# Side-chain edits to a minibinder for an enterobacterial periplasmic hemin-binding protein

The starting design was an 88-residue helical minibinder, modelled against a periplasmic hemin-binding protein from Enterobacteriaceae. All structures and binding effects were computational predictions, not experimental measurements.

Target sequence: MLFILSHGGMNTLVAGQHTAADGAIRAAGLQNAMQGFDHYRAMSQEGVAASQADLVVISADGLKGMGGEAGLWKLPGLAQTPAGRHKQLLTIDDMALLGFGPRTPQAIIALRNKAEQLP

Starting binder sequence: SEEERRRLKRSLGPKAKMALIGAMDIVVLAELNGPKDPKRTRRRMLRHMKKALADVTPKQKRLLRKVRKDMLARLDRAEAAAKAAANQ

A model of the two together, with the target as the first chain:
Amino acid sequence: MLFILSHGGMNTLVAGQHTAADGAIRAAGLQNAMQGFDHYRAMSQEGVAASQADLVVISADGLKGMGGEAGLWKLPGLAQTPAGRHKQLLTIDDMALLGFGPRTPQAIIALRNKAEQLP
Amino acid sequence: SEEERRRLKRSLGPKAKMALIGAMDIVVLAELNGPKDPKRTRRRMLRHMKKALADVTPKQKRLLRKVRKDMLARLDRAEAAAKAAANQ
Repeated sequence: MLFILSHGGMNTLVAGQHTAADGAIRAAGLQNAMQGFDHYRAMSQEGVAASQADLVVISADGLKGMGGEAGLWKLPGLAQTPAGRHKQLLTIDDMALLGFGPRTPQAIIALRNKAEQLP
Repeated sequence: SEEERRRLKRSLGPKAKMALIGAMDIVVLAELNGPKDPKRTRRRMLRHMKKALADVTPKQKRLLRKVRKDMLARLDRAEAAAKAAANQ
């Protein structure tokens, strides 16, 4: 799965290793599609397409800032992934992985439940 | 308090927000994996929080200090949990 970090007025970033998102993905028994780098990088068409991600994860505020799902699926490289072809998206609460509260267990459960629902 | 934290997150400029996210990454990873070096983990988290506090309003600063206190408590609990697990 691929975690996208988006903020209004900033470039779209992807979460690599040693992030809260990566930690939650691993704790759910799942695999982060973004390997080989730490923290955050600018999203690239080549890196996204090569990832072959089957699920996109984004915060509710991040998705809203992109103009919703329609804007999300226009991001470069996503159409060339299983997630983009099957429109597989999980929206998480902003406080779950990118907030300051203790909602990480709920985020792990949501990741696992969504992964079990993938075709 | 959760609503105050949502408003704080949304009101921060990009640099402060990324610094806060960096501090939160450290705390969450320590909770999930246990801190290998608790003193270094606290120091790294505090360095990120110093950056987040550098250019904020007095109201934001007050809320960020509360968040920093909570992060320290979370790191303390993560250290204690790791010690308890190691003794089993």

Binder helix 1 lay against target M95 and F100, and its E2, R6 and R10 formed salt bridges with target R103, D93 and D61, respectively. Helix 2 ran from the target's H7–M10 loop, across the strand residues L5, L13 and Y40, to helical A20, G23 and T104. Along the way, binder D25 hydrogen-bonded to target Y40 and the A20 backbone. Helix 4 reached target F100 through V67 and R74.

## R5M

R5M, compared with the starting design, was predicted to enhance affinity for the target. In helix 1, arginine had rested on target F100 and hydrogen-bonded to its backbone. Methionine gave up that bond but touched both F100 and M95, suggesting that this patch suited a nonpolar chain. Binder K9 also gained a salt bridge to target D94. The candidate became the current lead.

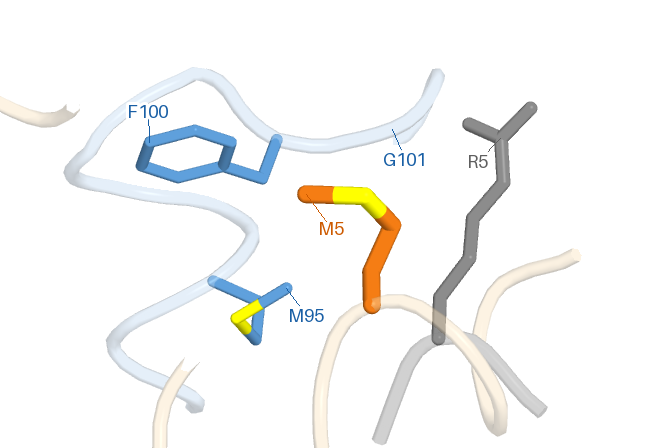
R5M beside target M95, F100 and G101, with the old side chain gray, the new one orange and target residues blue. The close-ups each come from a single predicted structure, whose polar contacts are dashed; some don't hold up in repeat predictions, and the text doesn't count them.

## D25E/R74S

With D25E/R74S applied, predicted binding weakened sharply. In the current lead, D25 lay against target T19 and bonded to the A20 backbone, while R74 bonded to the target's G99 backbone. The candidate could not be placed reliably on the target, and neither edit could be blamed alone.

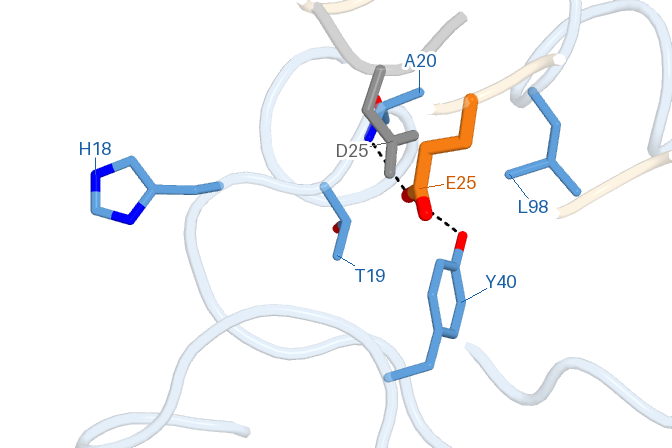
D25E near target T19, A20 and Y40.

## D25E/R74E

The next candidate, D25E/R74E, also gave much poorer predicted binding and no dependable pose. Glutamate kept the charge at position 25, but its extra methylene may have displaced the carboxylate from the target backbone. The charge reversal at position 74 again confounded that reading.

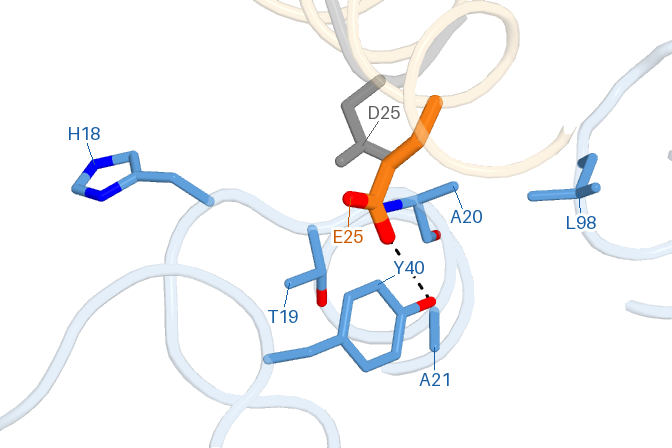
D25E near target T19, A20, A21 and Y40.

## D25M/L32I

The D25M/L32I form was predicted to grip the target far less tightly, and its placement was uncertain. Methionine removed the carboxylate that had bonded to target A20. Isoleucine altered the branching of a helix 2 residue that had covered target G23 and A27. Either could have contributed.

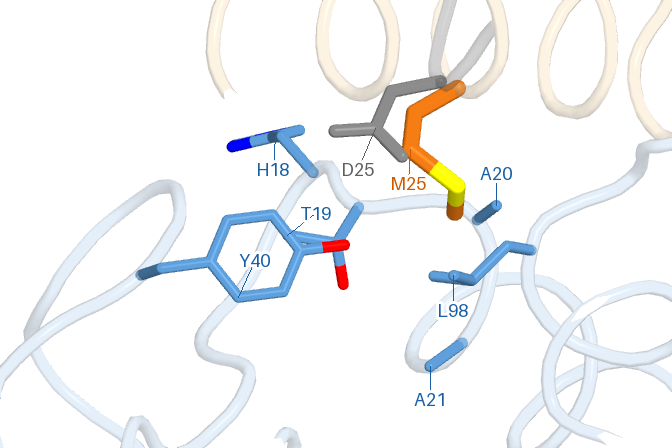
D25M laid onto the earlier design's pose, near target T19, A20 and Y40.

## V28L

When V28L was introduced, the predicted result was severe impairment. Valine, in helix 2, had sat against the small target residue A20. Leucine left no credible bound arrangement, which suggested too little room for a longer side chain.

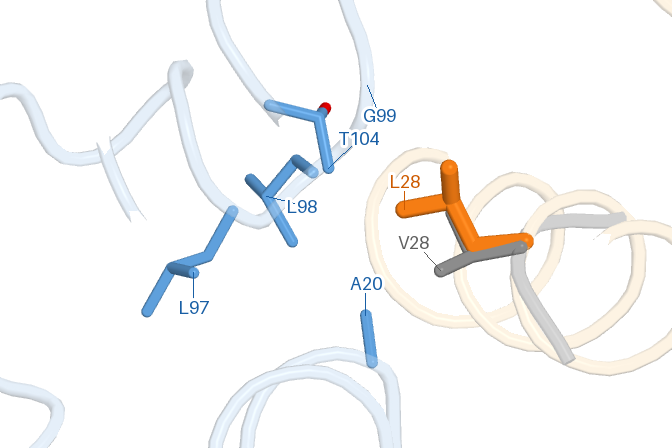
V28L near target A20, L97 and T104.

## D25I

D25I, compared with the current lead, was predicted to reduce affinity greatly, and no convincing complex emerged. Here the change at position 25 stood alone. Isoleucine could not accept the hydrogen bond from the target's A20 backbone, a plausible cause of the loss.

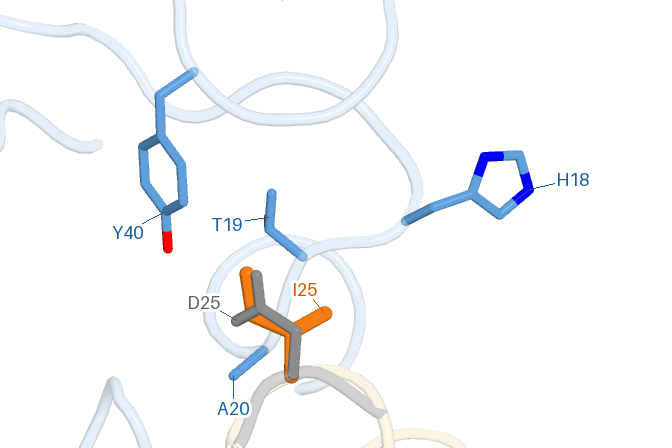
D25I laid onto the earlier design's pose, near target H18, T19, A20 and Y40.

## M24I/L29Q

With M24I/L29Q applied, modelled binding weakened drastically. In helix 2, M24 had lain on target G99 and F100, and L29 on target H18 and T19. The candidate added branching near the backbone at one site and polarity at the other, but without a trustworthy pose their effects could not be separated.

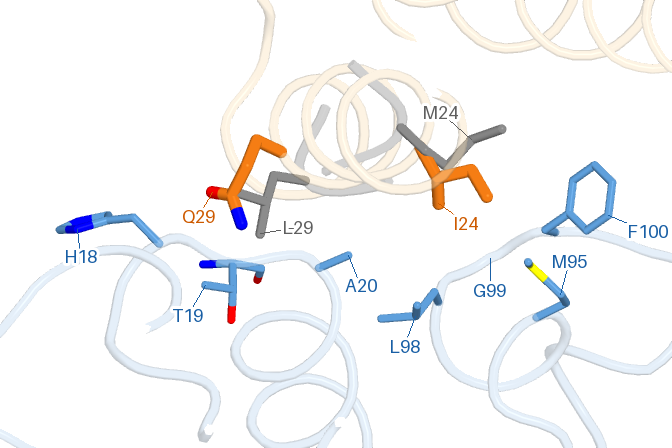
M24I/L29Q near target H18, T19, G99 and F100.

## E2W/V28W

E2W/V28W worsened predicted binding markedly and left the binding mode unresolved. Tryptophan at position 2 removed the charge that had paired with target R103, though that charge had also sat close to the acidic target D93. At position 28, the bulky ring fitted the crowding explanation for V28L, but its effect was not isolated.

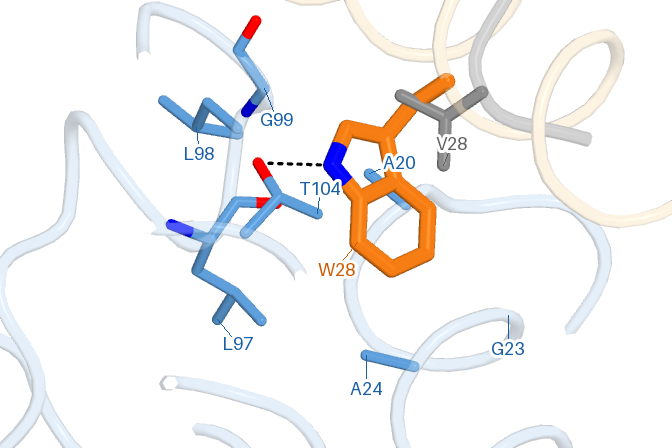
V28W near target A20, G23, A24 and T104.

## K17F

The K17F form was predicted to grip the target more tightly. Lysine, early in helix 2, had touched target H7. Phenylalanine kept that contact and reached target L5, probably covering this partly nonpolar surface better. The binder's L12 backbone also gained a hydrogen bond to target H7, and binder K9 a salt bridge to target D61. This candidate became the current lead.

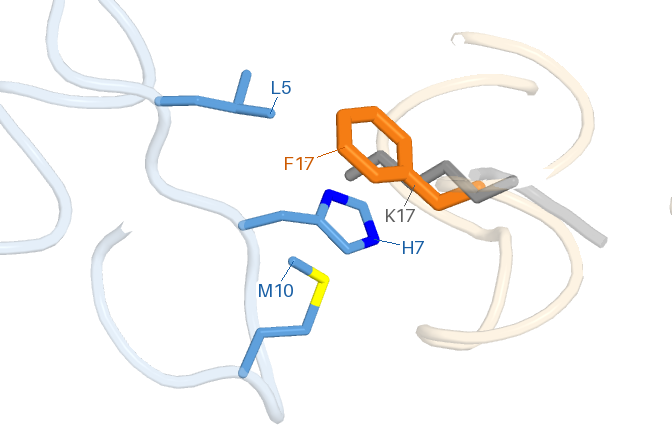
K17F near target L5, H7 and M10.

## L29N

When L29N was introduced, the prediction was essentially no change. Leucine had rested on target H18 and T19, whereas asparagine made no lasting contact, so that packing appeared dispensable. This cast suspicion on M24I in the earlier pair, although asparagine was not a direct test of glutamine. L29 was retained.

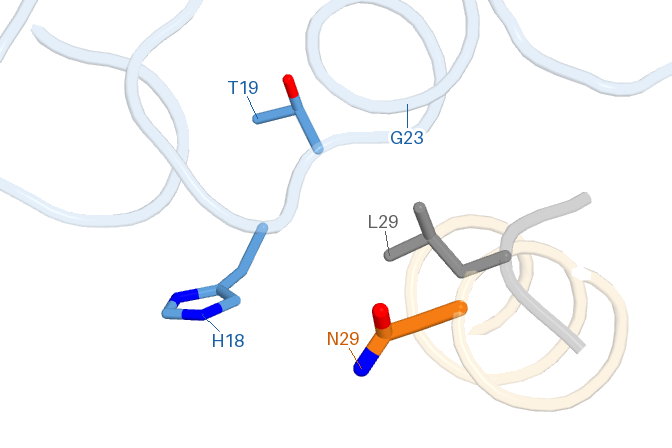
L29N near target H18, T19 and G23.

## D25L

D25L, compared with the current lead, was predicted to reduce affinity steeply, with no well-defined pose. Aspartate had nestled against target T19 and A20 and bonded to the A20 backbone. Leucine has a similar branched shape but no carboxylate, implying that the site needed polar chemistry as well as fit.

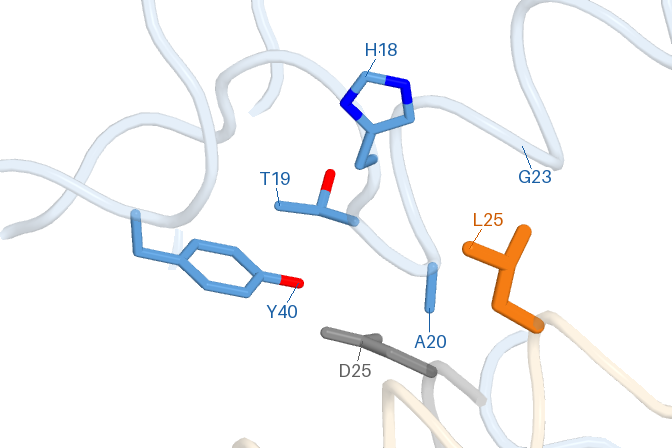
D25L near target T19, A20 and Y40.

## L20M

With L20M applied, predicted binding persisted almost unchanged. Both side chains lay against target F100 from helix 2, so either nonpolar shape seemed adequate. The salt bridge from binder K9 to target D61 disappeared at no evident cost. The edit was not kept.

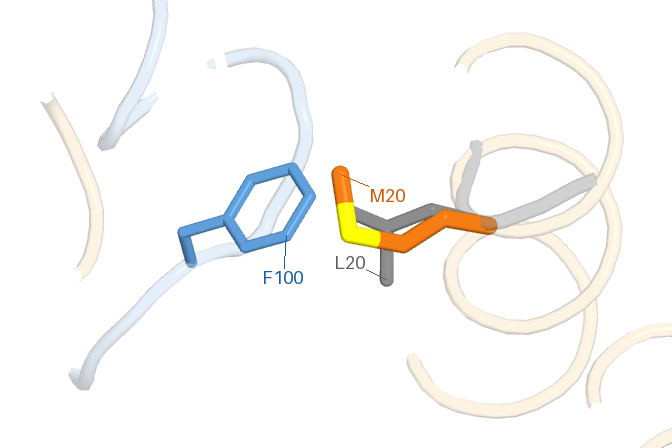
L20M beside target F100.

## K9Y

K9Y left predicted binding about where it was. In helix 1, lysine had formed salt bridges with target D61 and D94. Tyrosine instead hydrogen-bonded to D94 and lay against target D94, L98 and F100. The added packing may have offset the lost charge pairing, and the current lead stood.

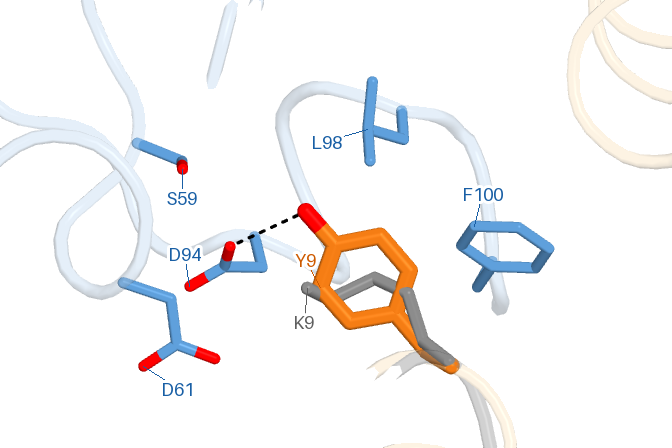
K9Y near target D61, D94, L98 and F100.

## M24N/L53K

The M24N/L53K form was predicted to hold the target more tightly. Asparagine exchanged methionine's packing on target G99 and F100 for contact with L98 and a hydrogen bond to the L97 backbone. Position 53, in helix 3, had no persistent target contact before or after. Elsewhere, binder D25 gained packing on target Y40, and binder R74 lost its bond to target G99. The new bond from N24 was a plausible source of the gain, but neither edit was tested alone. Both entered the current lead.

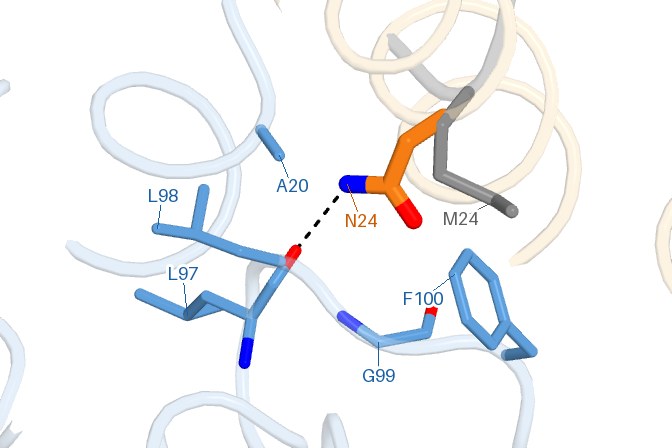
M24N near target L97, L98, G99 and F100.

## V67T

When V67T was introduced, predicted binding was little changed. Threonine, similar in shape to valine, preserved the helix 4 contact with target F100, and its hydroxyl brought no apparent benefit. V67 was retained.

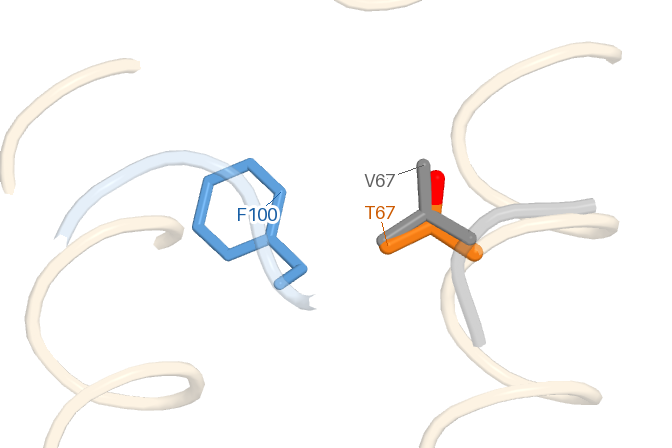
V67T beside target F100.

## M5A/F17S

M5A/F17S, compared with the current lead, was predicted to lower affinity substantially. Alanine still touched target F100, but serine lost phenylalanine's contacts with target L5, H7 and M10. The bond between the binder's L12 backbone and target H7 also vanished. These losses pointed toward position 17, in keeping with K17F, although the shorter side chain at position 5 may have contributed.

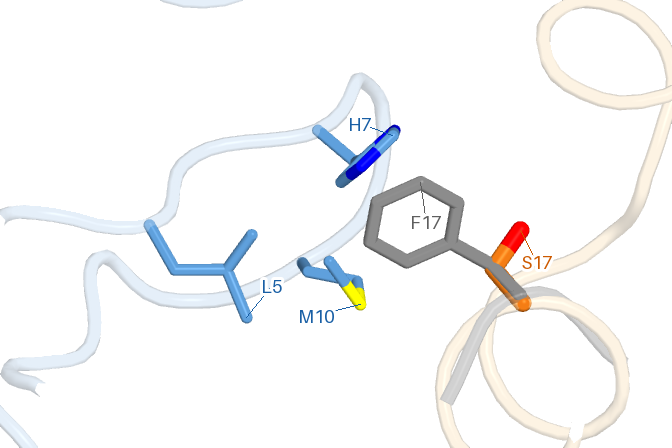
F17S near target L5, H7 and M10.

## M5Y/L20I

With M5Y/L20I applied, predicted binding stayed roughly level. Both positions remained against target F100, and binder I21 picked up contact with target L5. The surface around F100 seemed to accept varied hydrophobic shapes, though opposing effects could not be excluded. Neither edit was kept.

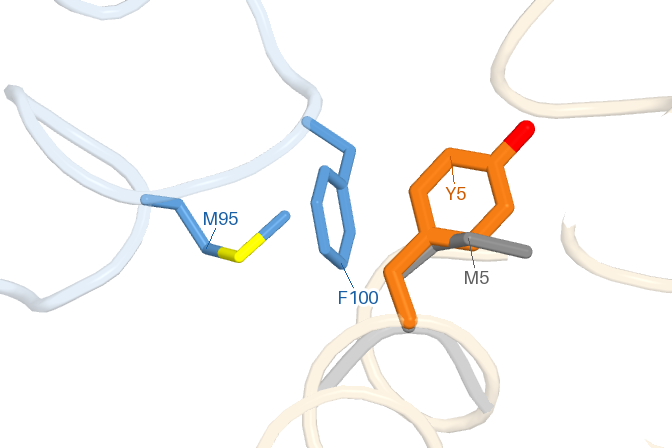
M5Y near target M95 and F100.

## R6K/P14W

R6K/P14W worsened predicted binding. Lysine preserved arginine's salt bridge to target D93 and its packing on M95. Tryptophan, early in helix 2, traded proline's contacts with target G9 and M10 for H7, N11 and L13. Binder F17 also lost target M10, and binder M5 lost target F100. The large ring may have disturbed the fit, but the edits were not separated, and both were dropped.

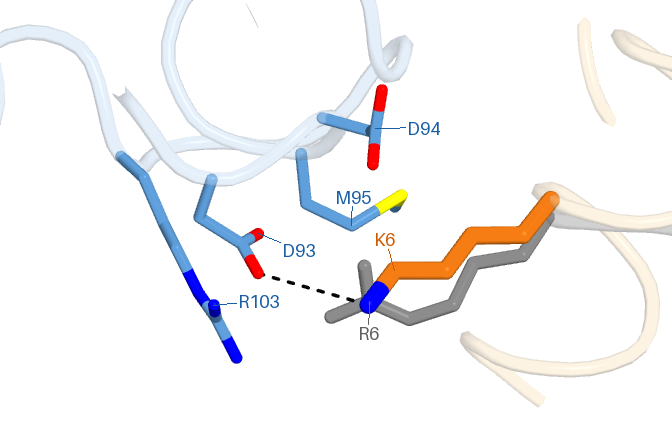
R6K near target D93, D94, M95 and R103.

## S1G/G13K

The S1G/G13K form was predicted to grip the target more tightly. The N-terminal residue made no sustained target contact in either form. In the loop before helix 2, glycine had only grazed target H7, and lysine found no stable partner. Binder K9 lost its packing on target F100. The contacts did not explain the gain, and both edits were carried forward.

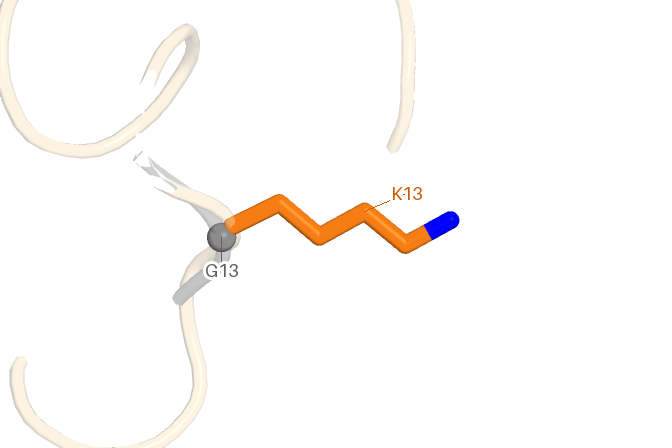
G13K, with no target residue close enough to be drawn.

## The resulting design and the target's preferences

The best design overall carried S1G/R5M/G13K/K17F/M24N/L53K. It had a confidently modelled interface and was predicted to bind far better than the starting design.

Final binder sequence: GEEEMRRLKRSLKPKAFMALIGANDIVVLAELNGPKDPKRTRRRMLRHMKKAKADVTPKQKRLLRKVRKDMLARLDRAEAAAKAAANQ

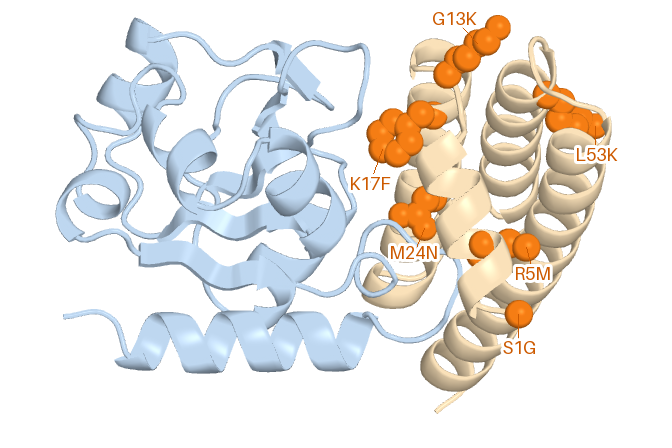
The final complex, with the target pale blue, the binder pale orange and side chains that differ from the start as orange spheres.

The predictions favored a short carboxylate at binder position 25, bonded to the target's A20 backbone and Y40, and a compact valine at position 28 against A20. They also favored an aromatic ring at position 17 over target L5, H7 and M10. Nearby, binder M18 and I21 packed around target Y40 but were never varied. Asparagine at position 24 reached the target's L97 backbone, though its benefit was seen only alongside L53K.

Around target F100, the predictions favored methionine over arginine at binder position 5 and tolerated modest variation at positions 20 and 67. Positions 9 and 29 also accepted substitution. Binder E2, R6 and R10 kept their salt bridges to target R103, D93 and D61, although their individual value was not established.

The clearest changes to avoid were a nonpolar residue at binder position 25 and a larger one at 28. On evidence from paired edits only, the predictions also disfavored glutamate at 25, serine at 17, isoleucine at 24 and tryptophan at 14.